Mutating a minibinder against a DinB family protein

The target was a DinB family protein from Chitinophagaceae.

Target sequence: MITPVLIQLFEEGLTKLTGEITAYPDDASLWVTKEGINNPGGNLCLHLTGNLQHFLGAVLNDSGYVRNRDAEFKVKNIVKAKLLNEIEETKTAVKDTLEQVSRKVLDKTYPLPINGEMVNTEYFLVYLLAHLNYHIGQINYHRRLVAQVPA

Starting binder sequence: SKYDDEEKLQILSSLLNFAYEANIKDMGSKESFFDDQDGQDSPDSFGFRLVKKLLNDTLEILK

Predicted starting complex, target first:
Amino acid sequence: MITPVLIQLFEEGLTKLTGEITAYPDDASLWVTKEGINNPGGNLCLHLTGNLQHFLGAVLNDSGYVRNRDAEFKVKNIVKAKLLNEIEETKTAVKDTLEQVSRKVLDKTYPLPINGEMVNTEYFLVYLLAHLNYHIGQINYHRRLVAQVPA
Amino acid sequence: SKYDDEEKLQILSSLLNFAYEANIKDMGSKESFFDDQDGQDSPDSFGFRLVKKLLNDTLEILK
Repeated sequence: MITPVLIQLFEEGLTKLTGEITAYPDDASLWVTKEGINNPGGNLCLHLTGNLQHFLGAVLNDSGYVRNRDAEFKVKNIVKAKLLNEIEETKTAVKDTLEQVSRKVLDKTYPLPINGEMVNTEYFLVYLLAHLNYHIGQINYHRRLVAQVPA
Repeated sequence: SKYDDEEKLQILSSLLNFAYEANIKDMGSKESFFDDQDGQDSPDSFGFRLVKKLLNDTLEILK
């Protein structure tokens, strides 16, 4: 089964996210907005943790997590330590969910439509993993840009 | 599948590295490789179609 490989790659991705958030120079830099950048790293971090806790924890493991996607992008000025704790909670939710996912669950249609389409669950798990890495790339660029302090 | 877990890890890691690096020319871009469900990204964008194709091809390889 692909599940042990997915667990490893999600753990590696979320550890990489921890590293990116940690490397911001201060709490305020996580929330700096600049022209041409839609979302600062703090909001992208909240988005990733909310996304994974919802689509994995809540939907596939009945975790009770209630996502507020709008808040992921509207909330500002969360301290770095709180974001790091959210990442740790997300690691737990992802691991607990994927450890109980069976071959039968992976072969089924994912319980929710994704962008108006019904998709296979295994496909969607790989989609979520790619989505995590995509936004880590955006966070990396945002972090490097705000660290430069351009005039 | 003909691939062991280490080989599957490497195949998936190539996809993930592509996803991570997709933003090199994408910072401040009007296009995105992913649909974030609330319409921030277009589901029919070139980047999204490319990622979907790579996901499907990757999963086919892993069978």

Every structure and outcome here is a computed prediction, not a laboratory measurement.

Round 1 made the binder mutation L9K, and the variant was predicted to bind far more favorably than the starting design. In the first helix, leucine had rested against target V5, Q8 and L9. Lysine kept the V5 and L9 contacts and added a salt bridge to target E12, while binder D41 gained one to target R69. Lysine probably suited this spot because its hydrocarbon stem can cover nonpolar surface while its tip reaches an acid. This became the working design.

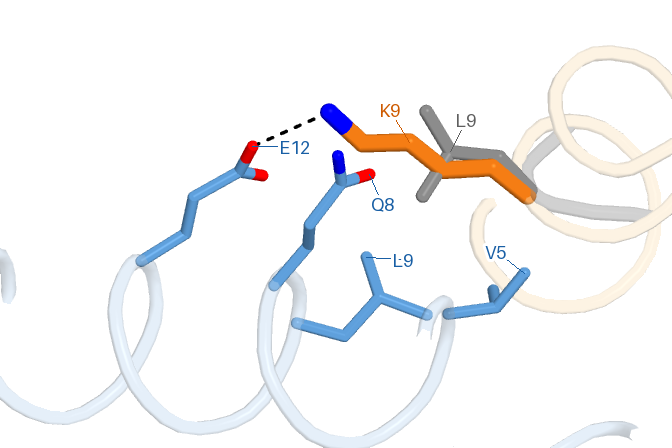
L9K, with the old side chain in gray, the new one in orange, and target V5, Q8, L9 and E12 in blue. Each close-up shows one of several predicted models, with close polar atoms joined by dashes; a bond that most other predictions lack is treated as absent in the text.

Round 2 tried A19F/N23G in the same helix, and the predicted call was better. Phenylalanine offered target A130 and Y134 more surface than alanine had, while glycine gave up hydrogen bonds to target Q138 and the Y134 backbone. The binder shifted, bringing its I24 onto target G137 and its D26 onto Y134, but losing the D41 salt bridge and some F48 packing. Neither mutation was tested alone, and both were carried forward.

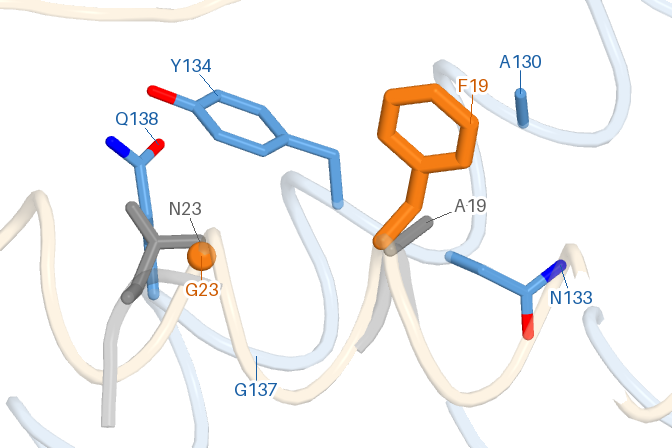
A19F/N23G beside target A130, N133, Y134, G137 and Q138.

After D41Q in round 3, the predicted affinity was about the same as the working design's. This loop aspartate no longer had a steady partner, and glutamine only grazed target N115, so little was exchanged. The mutation was not kept.

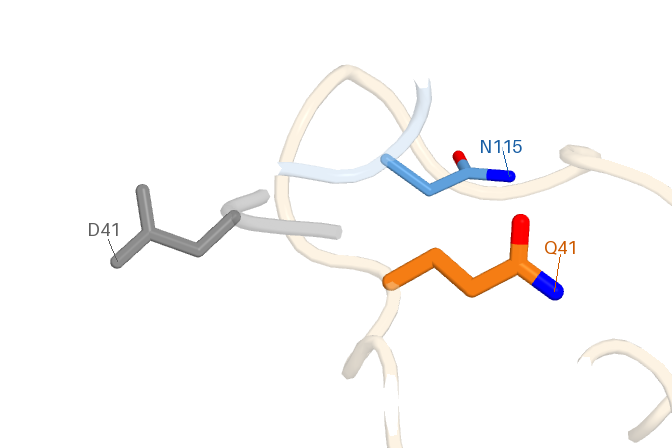
D41Q near target N115, with the old binder overlaid on the new pose.

Round 4 brought A22L/D26I, which tended to leave modelled binding alone. Both first-helix positions still lay against target Y134, although isoleucine could not reproduce the aspartate's hydrogen bond to it. Added nonpolar surface may have offset that loss, or the bond may have mattered little. The pair was set aside.

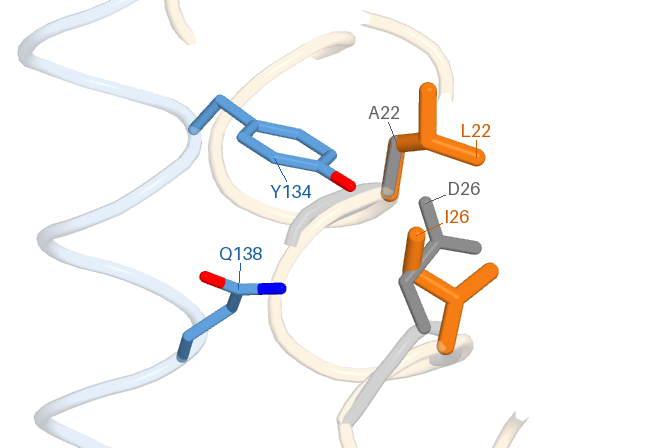
A22L/D26I with target Y134 and Q138.

In round 5, the L16Y/F34Y variant was predicted to bind less favorably than the working design. Binder L16, in the first helix, had nestled among target L9, L129, A130 and N133, whereas tyrosine reached only N133. In the loop, tyrosine at 34 kept target Y127, H131 and Y134 but lost A130. The larger, more polar side chains may have fitted this patch poorly, though either could have been responsible. Both were dropped.

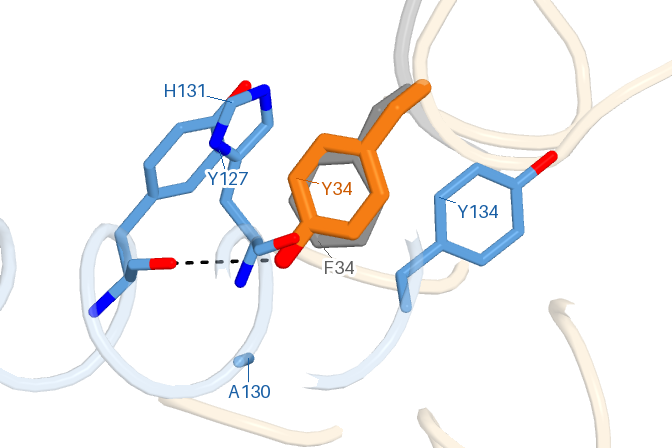
F34Y among target Y127, A130, H131 and Y134.

For I24Q in round 6, the computed call was no real difference. This first-helix position stayed on target G137 and traded packing against target Y141 for a hydrogen bond to N140. The exchange was apparently even, and isoleucine stayed.

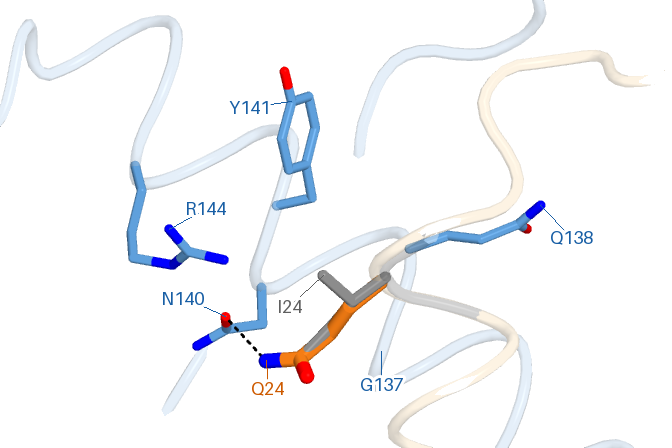
I24Q with target G137, Q138, N140, Y141 and R144.

After L16M/S42H in round 7, the expected affinity was essentially unchanged. Methionine lost target L9 but held L129, A130 and N133, plausibly because a flexible nonpolar chain can fill much the same space as leucine. Loop position 42 only brushed target N115 with either side chain. Neither mutation was retained.

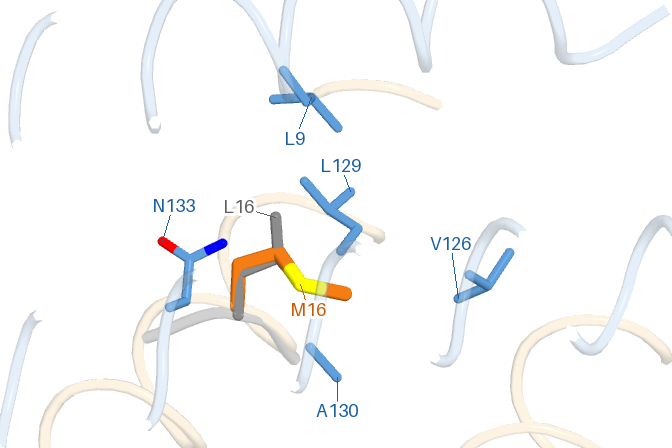
L16M with target L9, V126, L129, A130 and N133.

Round 8 tested A22E, which left predicted binding about where it was. Glutamate leaned on target Y134, as alanine and leucine had, suggesting that this helix position had room for both bulk and charge. The working design kept alanine.

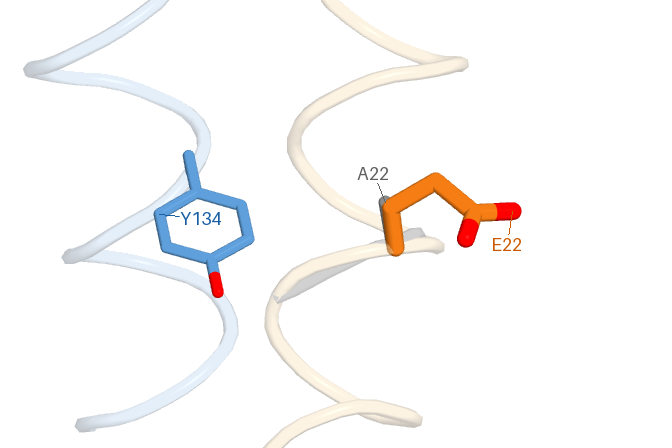
A22E beside target Y134.

In round 9, the I24E/S32A/F33L/S42D variant was modelled as binding about as favorably as the working design. Glutamate at 24 exchanged target Y141 for a salt bridge with target R144. In the loop, position 32 still skimmed target Y134, leucine at 33 packed against it as phenylalanine had, and position 42 lost its faint touch on target N115. Binder M27 also lost target H142. Gains and losses may have cancelled, and the set was not adopted.

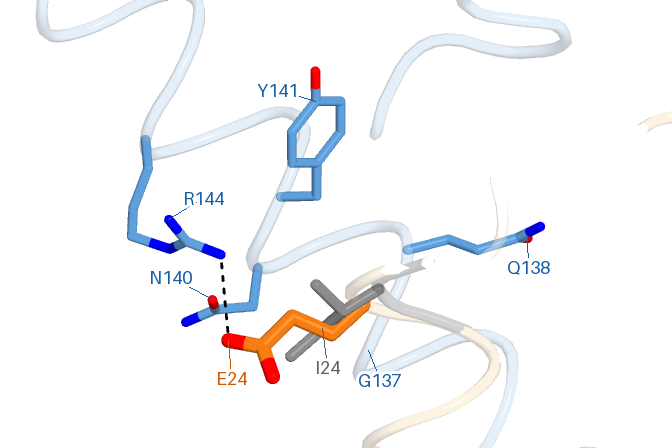
I24E with target G137, Q138, N140, Y141 and R144.

Round 10 tried F19K/D38Y, and the predicted call was worse. Lysine still reached target A130 and Y134, but placed a charge where an aromatic ring had been. Tyrosine at loop position 38 lost the aspartate's salt bridge to target R69 and found no steady replacement. Binder F33 and F34 lost packing too. Either mutation could have unsettled the loop, and both were discarded.

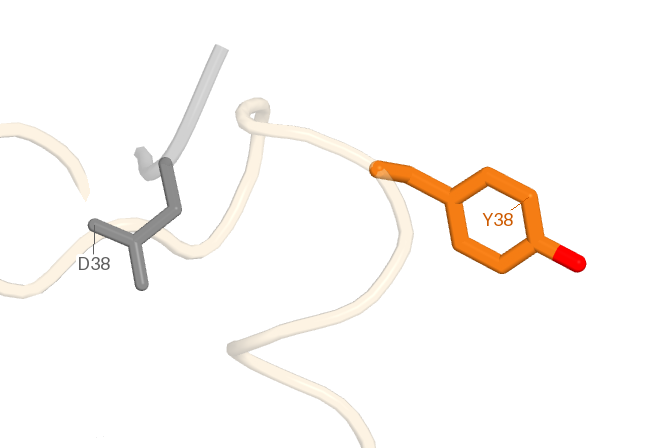
D38Y, with the old binder overlaid on the new pose and no target residue near enough to draw.

After F33L/D41Q/F48Y/L55I in round 11, the predicted affinity was higher. In the loop, binder L33 and Q41 made backbone hydrogen bonds to target Y134 and N115, respectively. In the second helix, tyrosine at 48 kept the ring's contacts with target N115 and E117, reached Y127, and added a hydrogen bond to E117. Isoleucine at 55 covered the same target Y123, V126 and Y127 as leucine. D41Q alone and F33L in another combination had been neutral, which made the new hydroxyl a plausible contributor, but no variant isolated it. All four entered the working design.

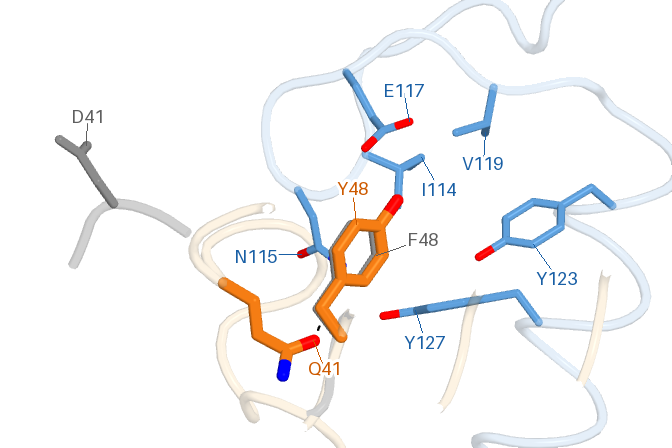
D41Q/F48Y with target N115, E117, Y123 and Y127.

Round 12 introduced S14D/V51T, which had little effect on modelled binding. Position 14, in the first helix, had no steady target contact before or after. In the second helix, threonine sat on target Y127 as valine had, probably because the two are so alike in shape. Neither was carried forward.

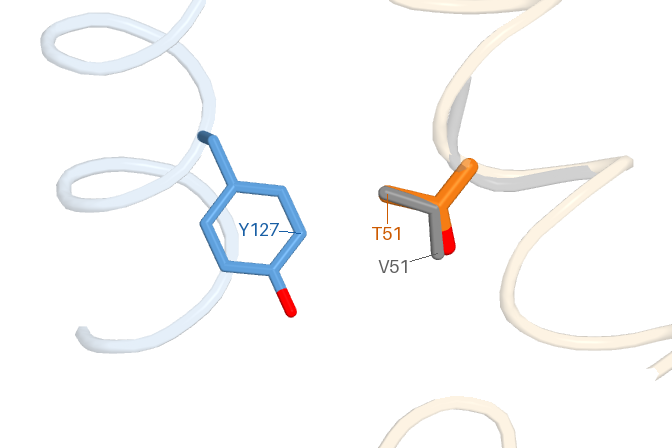
V51T beside target Y127.

In round 13, the D5V/D38Y/I55Y/N56L variant was predicted to bind far less favorably than the working design. Binder D38 had by then been hydrogen-bonded to target N51, packed against F55 and paired with R67, whereas tyrosine merely grazed target F73. Position 5 moved from target V5 to M1. Tyrosine at 55 gained a hydrogen bond to target E122 but left Y123 and Y127, and leucine at 56 scarcely reached Y123. Binder K9 also lost its salt bridge. The damage appeared to span both helices and the loop, so no single mutation could be blamed, and none was kept.

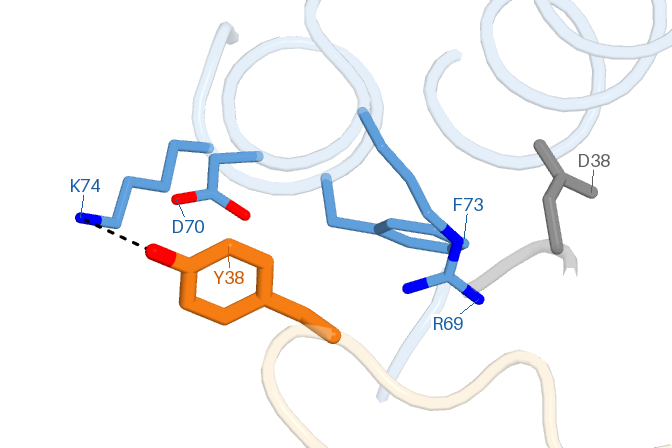
D38Y near target R69, D70, F73 and K74, with the old binder overlaid on the new pose.

For K9Y in round 14, the computed call was no appreciable difference. Tyrosine lay along target V5, Q8, L9 and E12, replacing the salt bridge to E12 with a hydrogen bond. Read with round 1, this suggested that the position benefited from a nonpolar body with a tip able to bond to E12, charged or not. Lysine stayed.

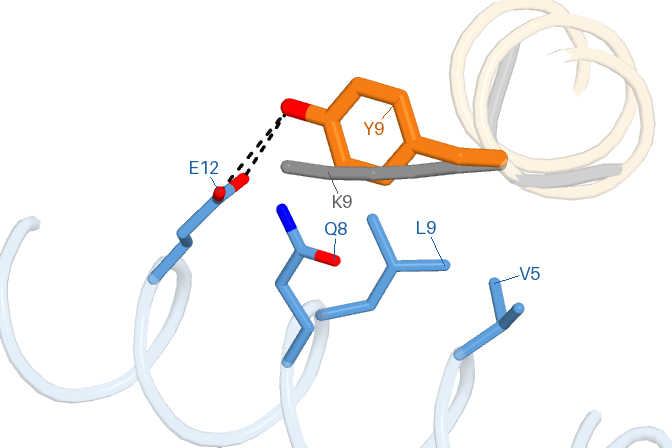
K9Y with target V5, Q8, L9 and E12.

After D5E/L16Y/F19R/Q41F in round 15, the expected affinity was lower. Glutamate at 5 stayed on target V5. Tyrosine at 16 lost target L9 but touched G13 and hydrogen-bonded to N133, while arginine at 19 bonded to the backbone of target A130. Phenylalanine at 41 swapped the bond to target N115 for packing on Y127, and binder S32 and L33 lost their hold on target Y134. The new polar contacts apparently did not repay the losses. This echoed rounds 5 and 10 without isolating a cause, and the set was dropped.

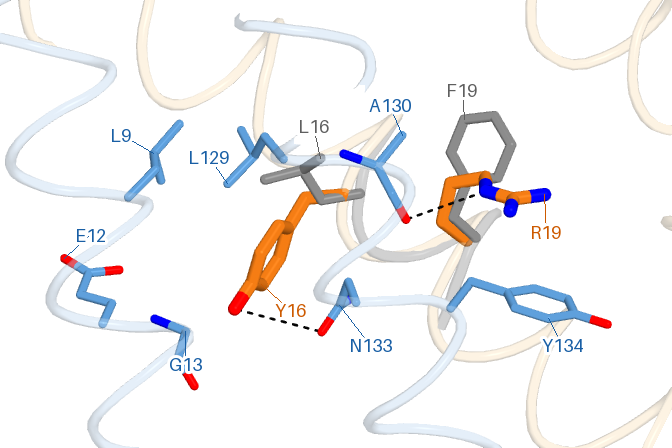
L16Y/F19R with target L9, G13, L129, A130, N133 and Y134.

Round 16 tested L12Y/M27T/Y48H/I55Y, which greatly worsened predicted binding. Binder M27 had stretched from the loop across target I37, Q138, Y141 and H142, but the shorter threonine reached only Y141. Histidine at 48 lost target E117 and hydrogen-bonded to N115 instead. Tyrosine at 55 again gained target E122 and lost Y127, while tyrosine at 12 added target V126 to its contacts. The losses at 27, 48 and 55 were all plausible causes, and the working design stood.

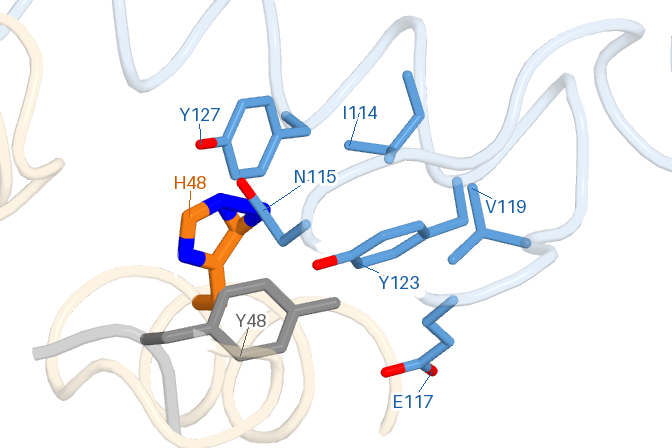
Y48H with target N115, E117, Y123 and Y127.

The best design overall came from round 11. It carried L9K/A19F/N23G/F33L/D41Q/F48Y/L55I, had a confidently modelled interface, and was predicted to bind far better than the start.

Final sequence: SKYDDEEKKQILSSLLNFFYEAGIKDMGSKESLFDDQDGQQSPDSFGYRLVKKLINDTLEILK

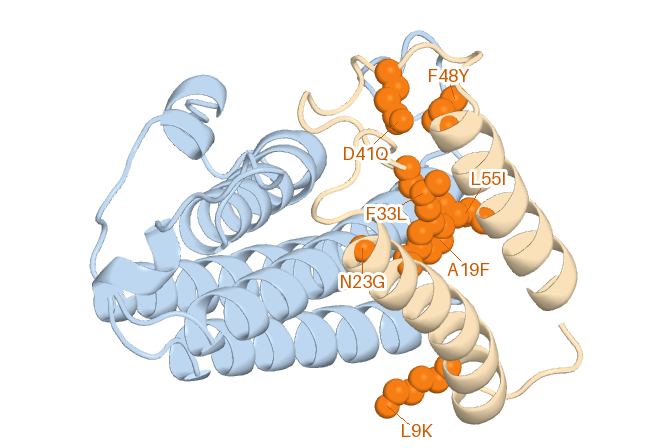
The whole final complex, with the target in pale blue, the binder in pale orange, and side chains that differ from the start as orange spheres.

Along the binder's first helix, the predictions favored lysine or tyrosine at 9 to reach target E12, the clearest single-position lesson. They also favored leucine or methionine at 16 against target L129 and N133, and phenylalanine at 19, introduced with glycine at 23, against target A130 and Y134. In the loop, the favored design had methionine at 27 beside target Y141 and H142, phenylalanine at 34 among the target's aromatic rings, and aspartate at 38 near its arginines. In the second helix, it had tyrosine at 48 bonded to target E117 and a branched aliphatic residue at 55 on target Y123, V126 and Y127.

Binder positions 14, 22, 24, 26, 42 and 51 tolerated the substitutions tried. The predictions leaned against tyrosine at 16, 38 or 55 and a positive charge at 19, although each appeared only alongside other mutations. Overall, they favored polar contacts added on top of existing packing over those gained at its expense.